# A helical minibinder against a VapC family toxin

The surface that the binder covers on this type II toxin-antitoxin system VapC family toxin, from Paenibacillaceae, is largely helical. Leucine and valine side chains form a nonpolar patch, bordered by acidic and basic residues. The binder is a 76-residue miniprotein with three helices.

Target sequence: MSRVILDASIWVKILTEEPGTDSAQELVVRLLREKKEIVAPAIMKLEVGSVLRKKWRRKLLDFETLQELWNKFNLLPITYVDLAMLNDSAWKIADQNGLVHLYDAIYLALCDGIEFWTADERLVNSVKESGLYIRLLGEK

Starting binder: NYAILRFFRGVLEVYIEQGDLRSIKKLLKLLERFVEEEEEDEDSSEEDKRVVEMVKEMIREFKKRRRALKRRLRRQ

The two are predicted to dock like this:
Amino acid sequence: MSRVILDASIWVKILTEEPGTDSAQELVVRLLREKKEIVAPAIMKLEVGSVLRKKWRRKLLDFETLQELWNKFNLLPITYVDLAMLNDSAWKIADQNGLVHLYDAIYLALCDGIEFWTADERLVNSVKESGLYIRLLGEK
Amino acid sequence: NYAILRFFRGVLEVYIEQGDLRSIKKLLKLLERFVEEEEEDEDSSEEDKRVVEMVKEMIREFKKRRRALKRRLRRQ
């Protein structure tokens, strides 16, 4: 089964109603129909949780909604990968692309030869010269 | 609310198409747990209760479809 990587930005769009929700949902259904295994580094779950809690702190969600979205997130068909041996690769990728945060570099290290989808245009632009198979949500 | 239900229906449809009985059963069990937790919440709004009923209908529908799929696969 071939693998594909989605980051937190895709999942937040699926969980909350915002511009791009339909595109993110359609993407995941298509990838499952293509028999792709959807994977993420283990930290992605924490990234989603942090985004939801920031929305709650900013009063964009009440506490009941925050709990519901977290519960619904736990139902999603994601395989979490803990790849400690990618740390050296992540460091090199961050160095080569001027990335400050190793969490972004971990995704890129995991996507060596694997398609990576994100809704973060700034990340896509920062690594577009890298040769990594990175895709922006909404691109054809 | 309704967007995430549409999403889970789409996922279940894919698993039906693929004959993936195990994934259907696993997802339905997770949805049943969601329903149990929501029904224990005494502060549920009328909209939340409506959503829960929609999830219960979806669970019933896909349980029937899974049984039909299982019968079809046995004939092969």

The binder's first helix lies along the target's Gln25, Val28, Val29 and Leu32, while its second passes Lys72 and Leu75. All structures and binding changes described here are computed predictions, not experimental observations.

Mutations are always in the binder. Each variant is compared with the parent sequence, the best design up to that point.

## 1. A3K, V11A and S23N

Ala3 touches the target's Glu17 and hydrogen-bonds through its backbone to Gln25. Val11 rests against target Leu32, and Ser23 has no regular partner. The variant is predicted to impair binding greatly, and no reliable complex emerges. Shortening Val11 may uncover Leu32, although its effect is not isolated.

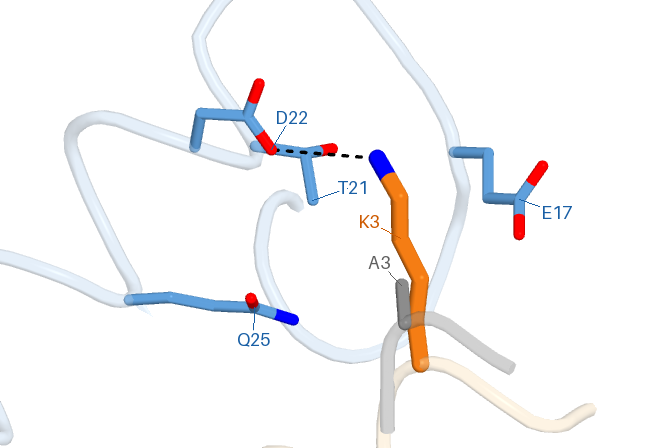
A3K near target Glu17, Asp22 and Gln25, with the old side chain gray, the new one orange and target residues blue. The close-ups each come from a single predicted structure, whose polar contacts are dashed; the discussion ignores those that don't recur across predictions.

## 2. A3P, Q18L and E37K

Ala3 again changes, alongside Gln18, which touches target Lys35 and hydrogen-bonds to the backbone of Leu32 and Arg33, and Glu37, which grazes target Asn71. Predicted binding is essentially unchanged, so the parent sequence stays. Pro3 and Lys37 preserve the earlier contacts. Leu18 still meets Lys35 but cannot make the hydrogen bonds, suggesting that they contribute little.

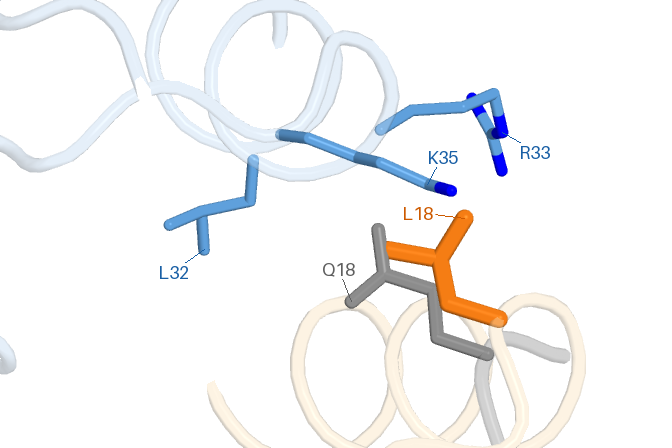
Q18L beside target Leu32, Arg33 and Lys35.

## 3. G10R

Gly10, in the first helix, lies just within reach of target Val29. The mutation leaves predicted binding about level and is not kept. Arg10 covers Val29 and hydrogen-bonds to target Gln25. Other contacts form nearby, but binder Phe7 loses Val29, so gains and losses may cancel.

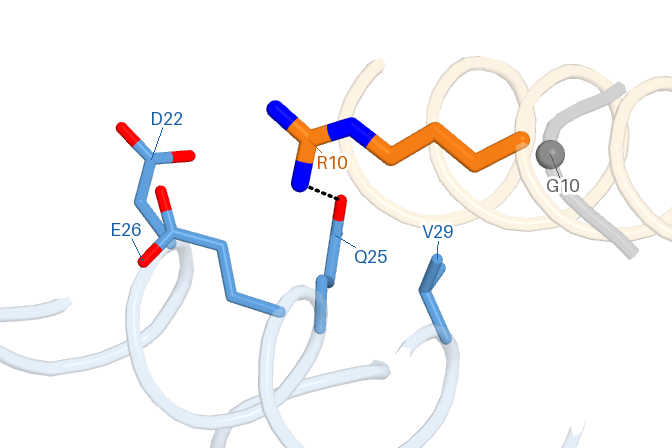
G10R near target Gln25 and Val29.

## 4. A3G, Q18L and D48E

Ala3 and Gln18 sit toward opposite ends of the first helix, by target Glu17 and Lys35 respectively. Asp48, in the third helix, lies near the target's similarly charged Glu64 and Glu68. No appreciable change in binding is predicted, and the parent sequence stands. Gly3 retains the backbone bond to Gln25, while binder Asn1 takes over the Glu17 contact. Leu18 again forfeits its hydrogen bonds, and Glu48 still faces both acids.

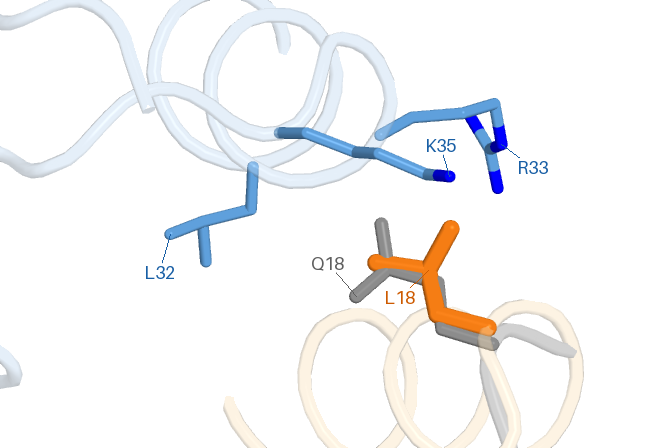
Q18L with target Leu32, Arg33 and Lys35.

## 5. A3K, I4L and F34T

Ala3 borders target Glu17, while Ile4 and the second helix's Phe34 both lean against target Lys72. Together, these mutations are predicted to improve binding, and the variant becomes the parent sequence.

Lys3 keeps alanine's contacts and adds a salt bridge to target Asp22. Leu4 holds on to Lys72, which binder Phe8 now also reaches, and the smaller Thr34 only brushes target Leu75. The new charge pair plausibly helps, but credit cannot be divided, and A3K does not rescue variant 1.

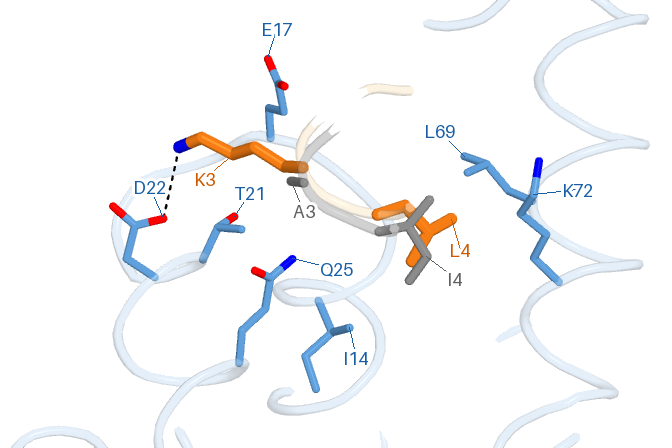
A3K and I4L among target Glu17, Asp22, Gln25 and Lys72.

## 6. F7H, F8Y and V14A

All three positions lie in the first helix. Phe7 nestles among target Ile14, Gln25, Val28, Val29 and Leu76; Phe8 meets Lys72, Leu75 and Leu76; Val14 meets Leu32 and Arg33. This combination is predicted to impair binding severely, with no dependable binding geometry. More polar rings and a shorter side chain probably all suit the nonpolar patch less well.

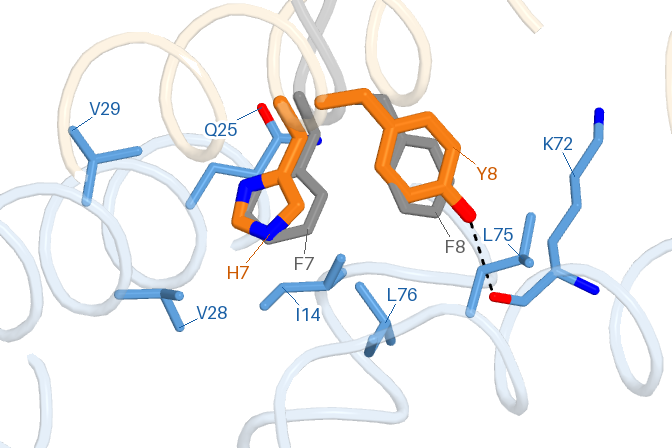
F7H and F8Y near target Ile14, Val28, Val29, Leu75 and Leu76.

## 7. R6N, V11K and L31V

Arg6 forms a salt bridge with target Asp22, Val11 covers Leu32, and Leu31 lightly touches Leu75. The model predicts a large impairment of binding and cannot place the binder with confidence. Asparagine cannot sustain a salt bridge, and lysine would bring charge against a leucine. As in variant 1, replacing Val11 is suspect, though not proven responsible.

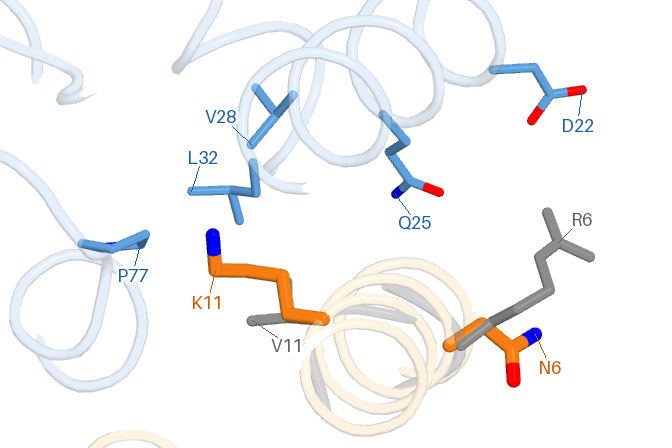
V11K and R6N overlaid on the parent's pose, near target Asp22 and Leu32.

## 8. V14M

Val14 fits against the target's Leu32 and Arg33. This mutation alone is predicted to impair binding sharply, leaving the arrangement of the complex uncertain. Methionine is also nonpolar, so shape is the likely problem: its long chain may not fit where a compact, branched one does.

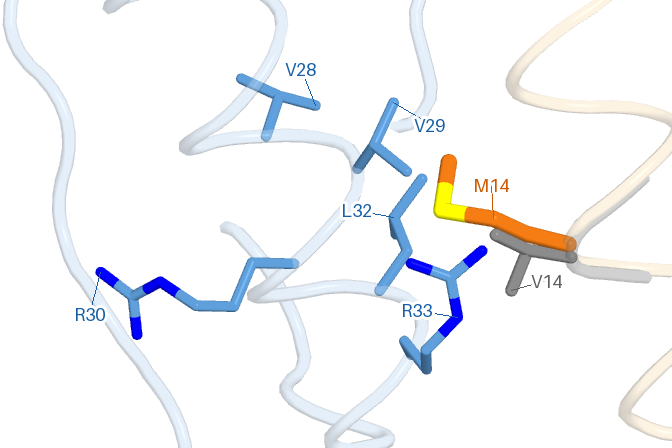
V14M overlaid on the parent's pose, beside target Val29, Leu32 and Arg33.

## 9. G10K and L27F

Gly10 scarcely reaches target Val29, and Leu27, in the second helix, has no consistent target contact. The pair is predicted to improve binding and is carried forward.

Lys10 lies against Val29 and Phe27 against target Leu75. Meanwhile, binder Phe7 loses target Leu76, and Gln18 loses its bond to the Arg33 backbone. Added nonpolar coverage may explain the gain, but since arginine also covers Val29 without benefit in variant 3, filling position 10 need not be the cause.

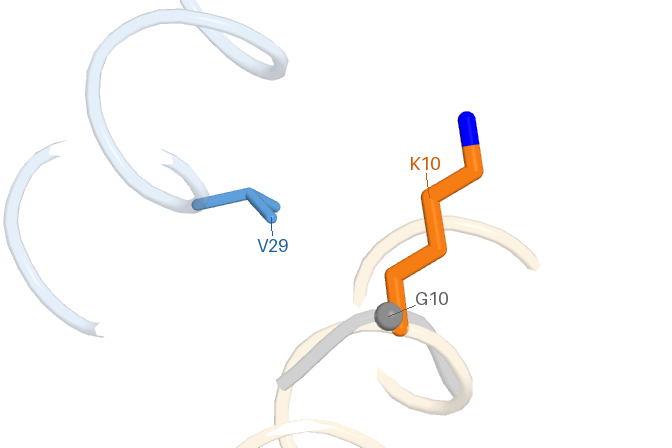
G10K next to target Val29.

## 10. Y15M and D48E

Tyr15 skims target Pro77, and Asp48 sits near target Glu64. Binding is predicted to stay much the same, and neither mutation is retained. Met15 finds no lasting partner, Glu48 preserves the like-charge pairing, and binder Phe7 regains target Leu76. Both mutated positions appear peripheral.

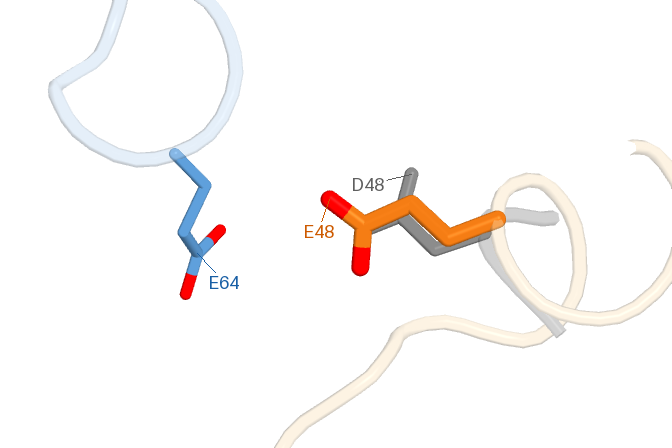
D48E near target Glu64.

## 11. F27M

Phe27 rests its ring against target Leu75. Methionine here is predicted to improve binding, making this the new parent sequence. Met27 touches Leu75 only faintly. Binder Leu4 and Phe8 also lose target Lys72, and Glu37 loses a hydrogen bond to target Asn71. These contacts do not explain the gain; a flexible side chain may let the helices settle better.

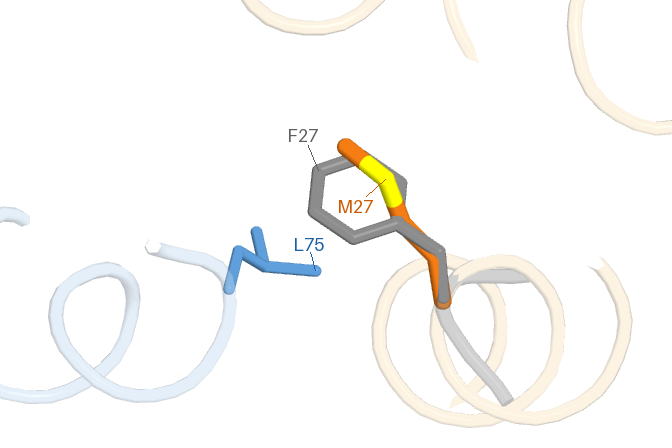
F27M beside target Leu75.

## 12. T34F

Thr34 makes glancing contact with target Lys72 and Leu75. Restoring the original phenylalanine is predicted to impair binding greatly. Phe34 and binder Leu4 both engage Lys72, so more contact is not necessarily better. The ring may disturb the fit of this parent, although the starting design accommodates it. The result suggests that F34T contributes to the gain in variant 5.

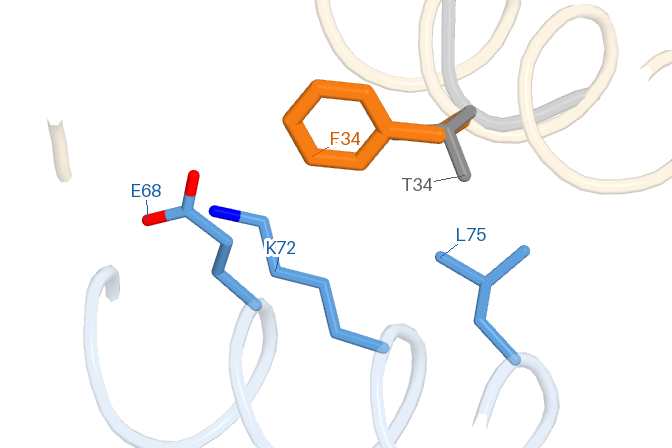
T34F near target Glu68, Lys72 and Leu75.

## 13. N1G, K10R and L21A

Terminal Asn1 brushes target Glu17 and Glu68, Lys10 covers Val29, and Leu21 has no stable target contact. The predicted effect on binding is negligible, and the parent sequence remains. Arg10 keeps Val29 and forms a salt bridge with target Glu26, but also approaches the positive Arg33, perhaps offsetting the attraction. Gly1 still grazes Glu17, and Ala21 finds no partner.

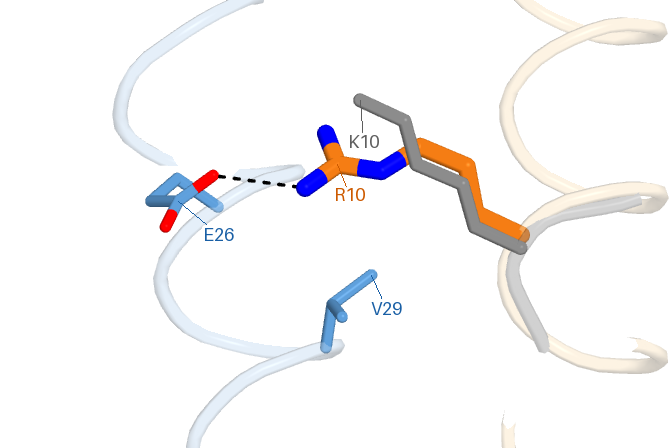
K10R near target Glu26 and Val29.

## 14. L4I, M27L and E38D

Leu4 contacts target Leu15, Met27 just reaches Leu75, and Glu38 lies near Glu64 and Glu68. These conservative mutations are predicted to impair binding. Ile4 shifts to target Ile14 and Lys72, Leu27 still skims Leu75, and Asp38 remains near Glu68. Binder Glu37 recovers its bond to target Asn71. As in variant 12, renewed Lys72 contact accompanies a setback, but no single mutation can be blamed.

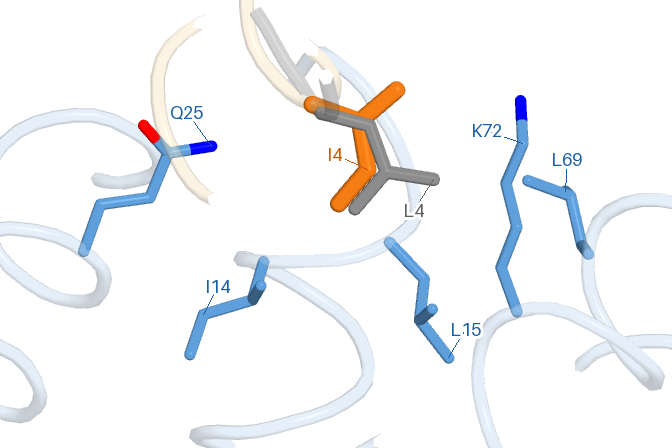
L4I among target Ile14, Leu15 and Lys72.

## 15. F7N, F8Y and E37D

Phe7 sits among target Ile14, Gln25, Val28 and Val29, Phe8 against Leu75, and Glu37 at the edge of Asn71. A large impairment of binding is predicted, without a trustworthy model of the complex. Asparagine would replace a broad nonpolar ring with a small amide. Because variant 6 also combines a polar residue 7 with F8Y, the two positions' roles remain entangled.

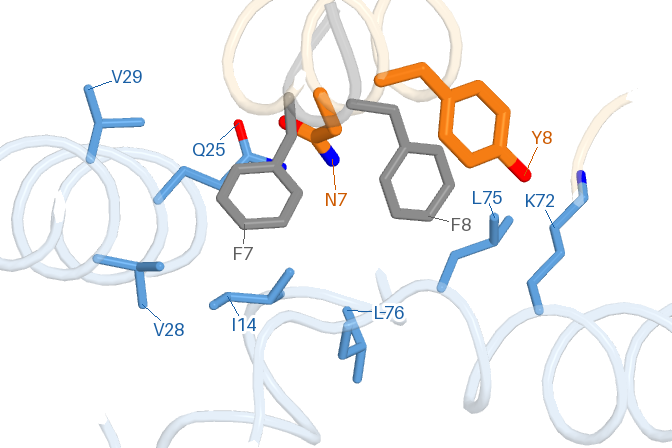
F7N and F8Y overlaid on the parent's pose, near target Ile14, Val28, Val29 and Leu75.

## 16. E38L

Glu38, in the second helix, lies close to the negative Glu64 and Glu68 of the target. Leucine is predicted to impair binding. It removes the like-charge pairing but gains no regular contact, and binder Lys3 loses its backbone bond to target Gln25. That distant loss hints at a shift in the binder's seating, which could outweigh any relief of repulsion.

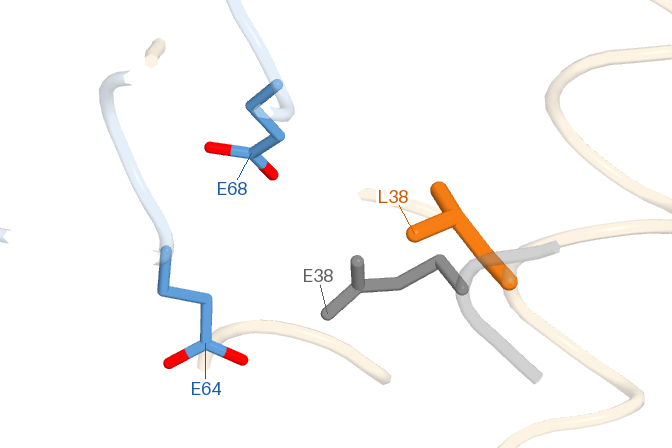
E38L near target Glu64 and Glu68.

## What the target wants from a binder

The best design is variant 11, which carries A3K, I4L, G10K, L27M and F34T. It is predicted to bind far better than the starting design, with a confidently modelled interface.

Final binder: NYKLLRFFRKVLEVYIEQGDLRSIKKMLKLLERTVEEEEEDEDSSEEDKRVVEMVKEMIREFKKRRRALKRRLRRQ

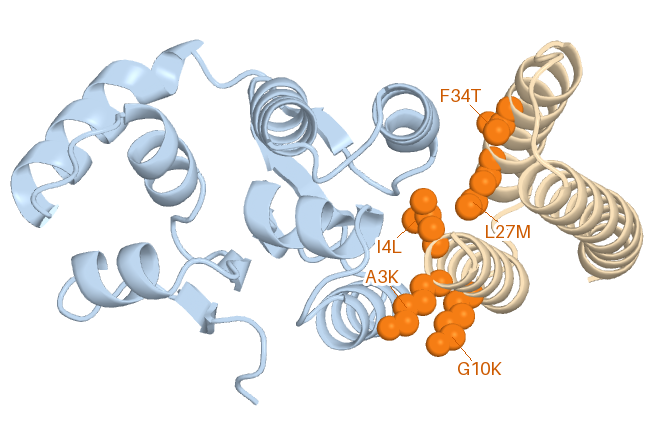
The final complex, with the target pale blue, the binder pale orange and side chains that differ from the start as orange spheres.

The predictions favor a nonpolar face on the binder's first helix: Leu4 against target Leu15, Phe7 among Ile14, Val28 and Val29, Phe8 against Leu75, and compact valines at 11 and 14 over Leu32. Charged residues flank this face, with binder Lys3 pairing with target Asp22, binder Glu17 pairing with target Arg33, and either lysine or arginine at position 10 covering Val29.

On the second helix, binder Leu30 and Leu31 meet target Leu75. Here the predictions favor methionine over phenylalanine at 27, threonine over phenylalanine at 34, and glutamate over leucine at 38, despite the neighboring acids.

They argue against methionine at 14 and, on the evidence of combined mutations only, against polar or smaller residues at 7, 8 and 11. Adding contacts around target Lys72 brings no consistent predicted benefit.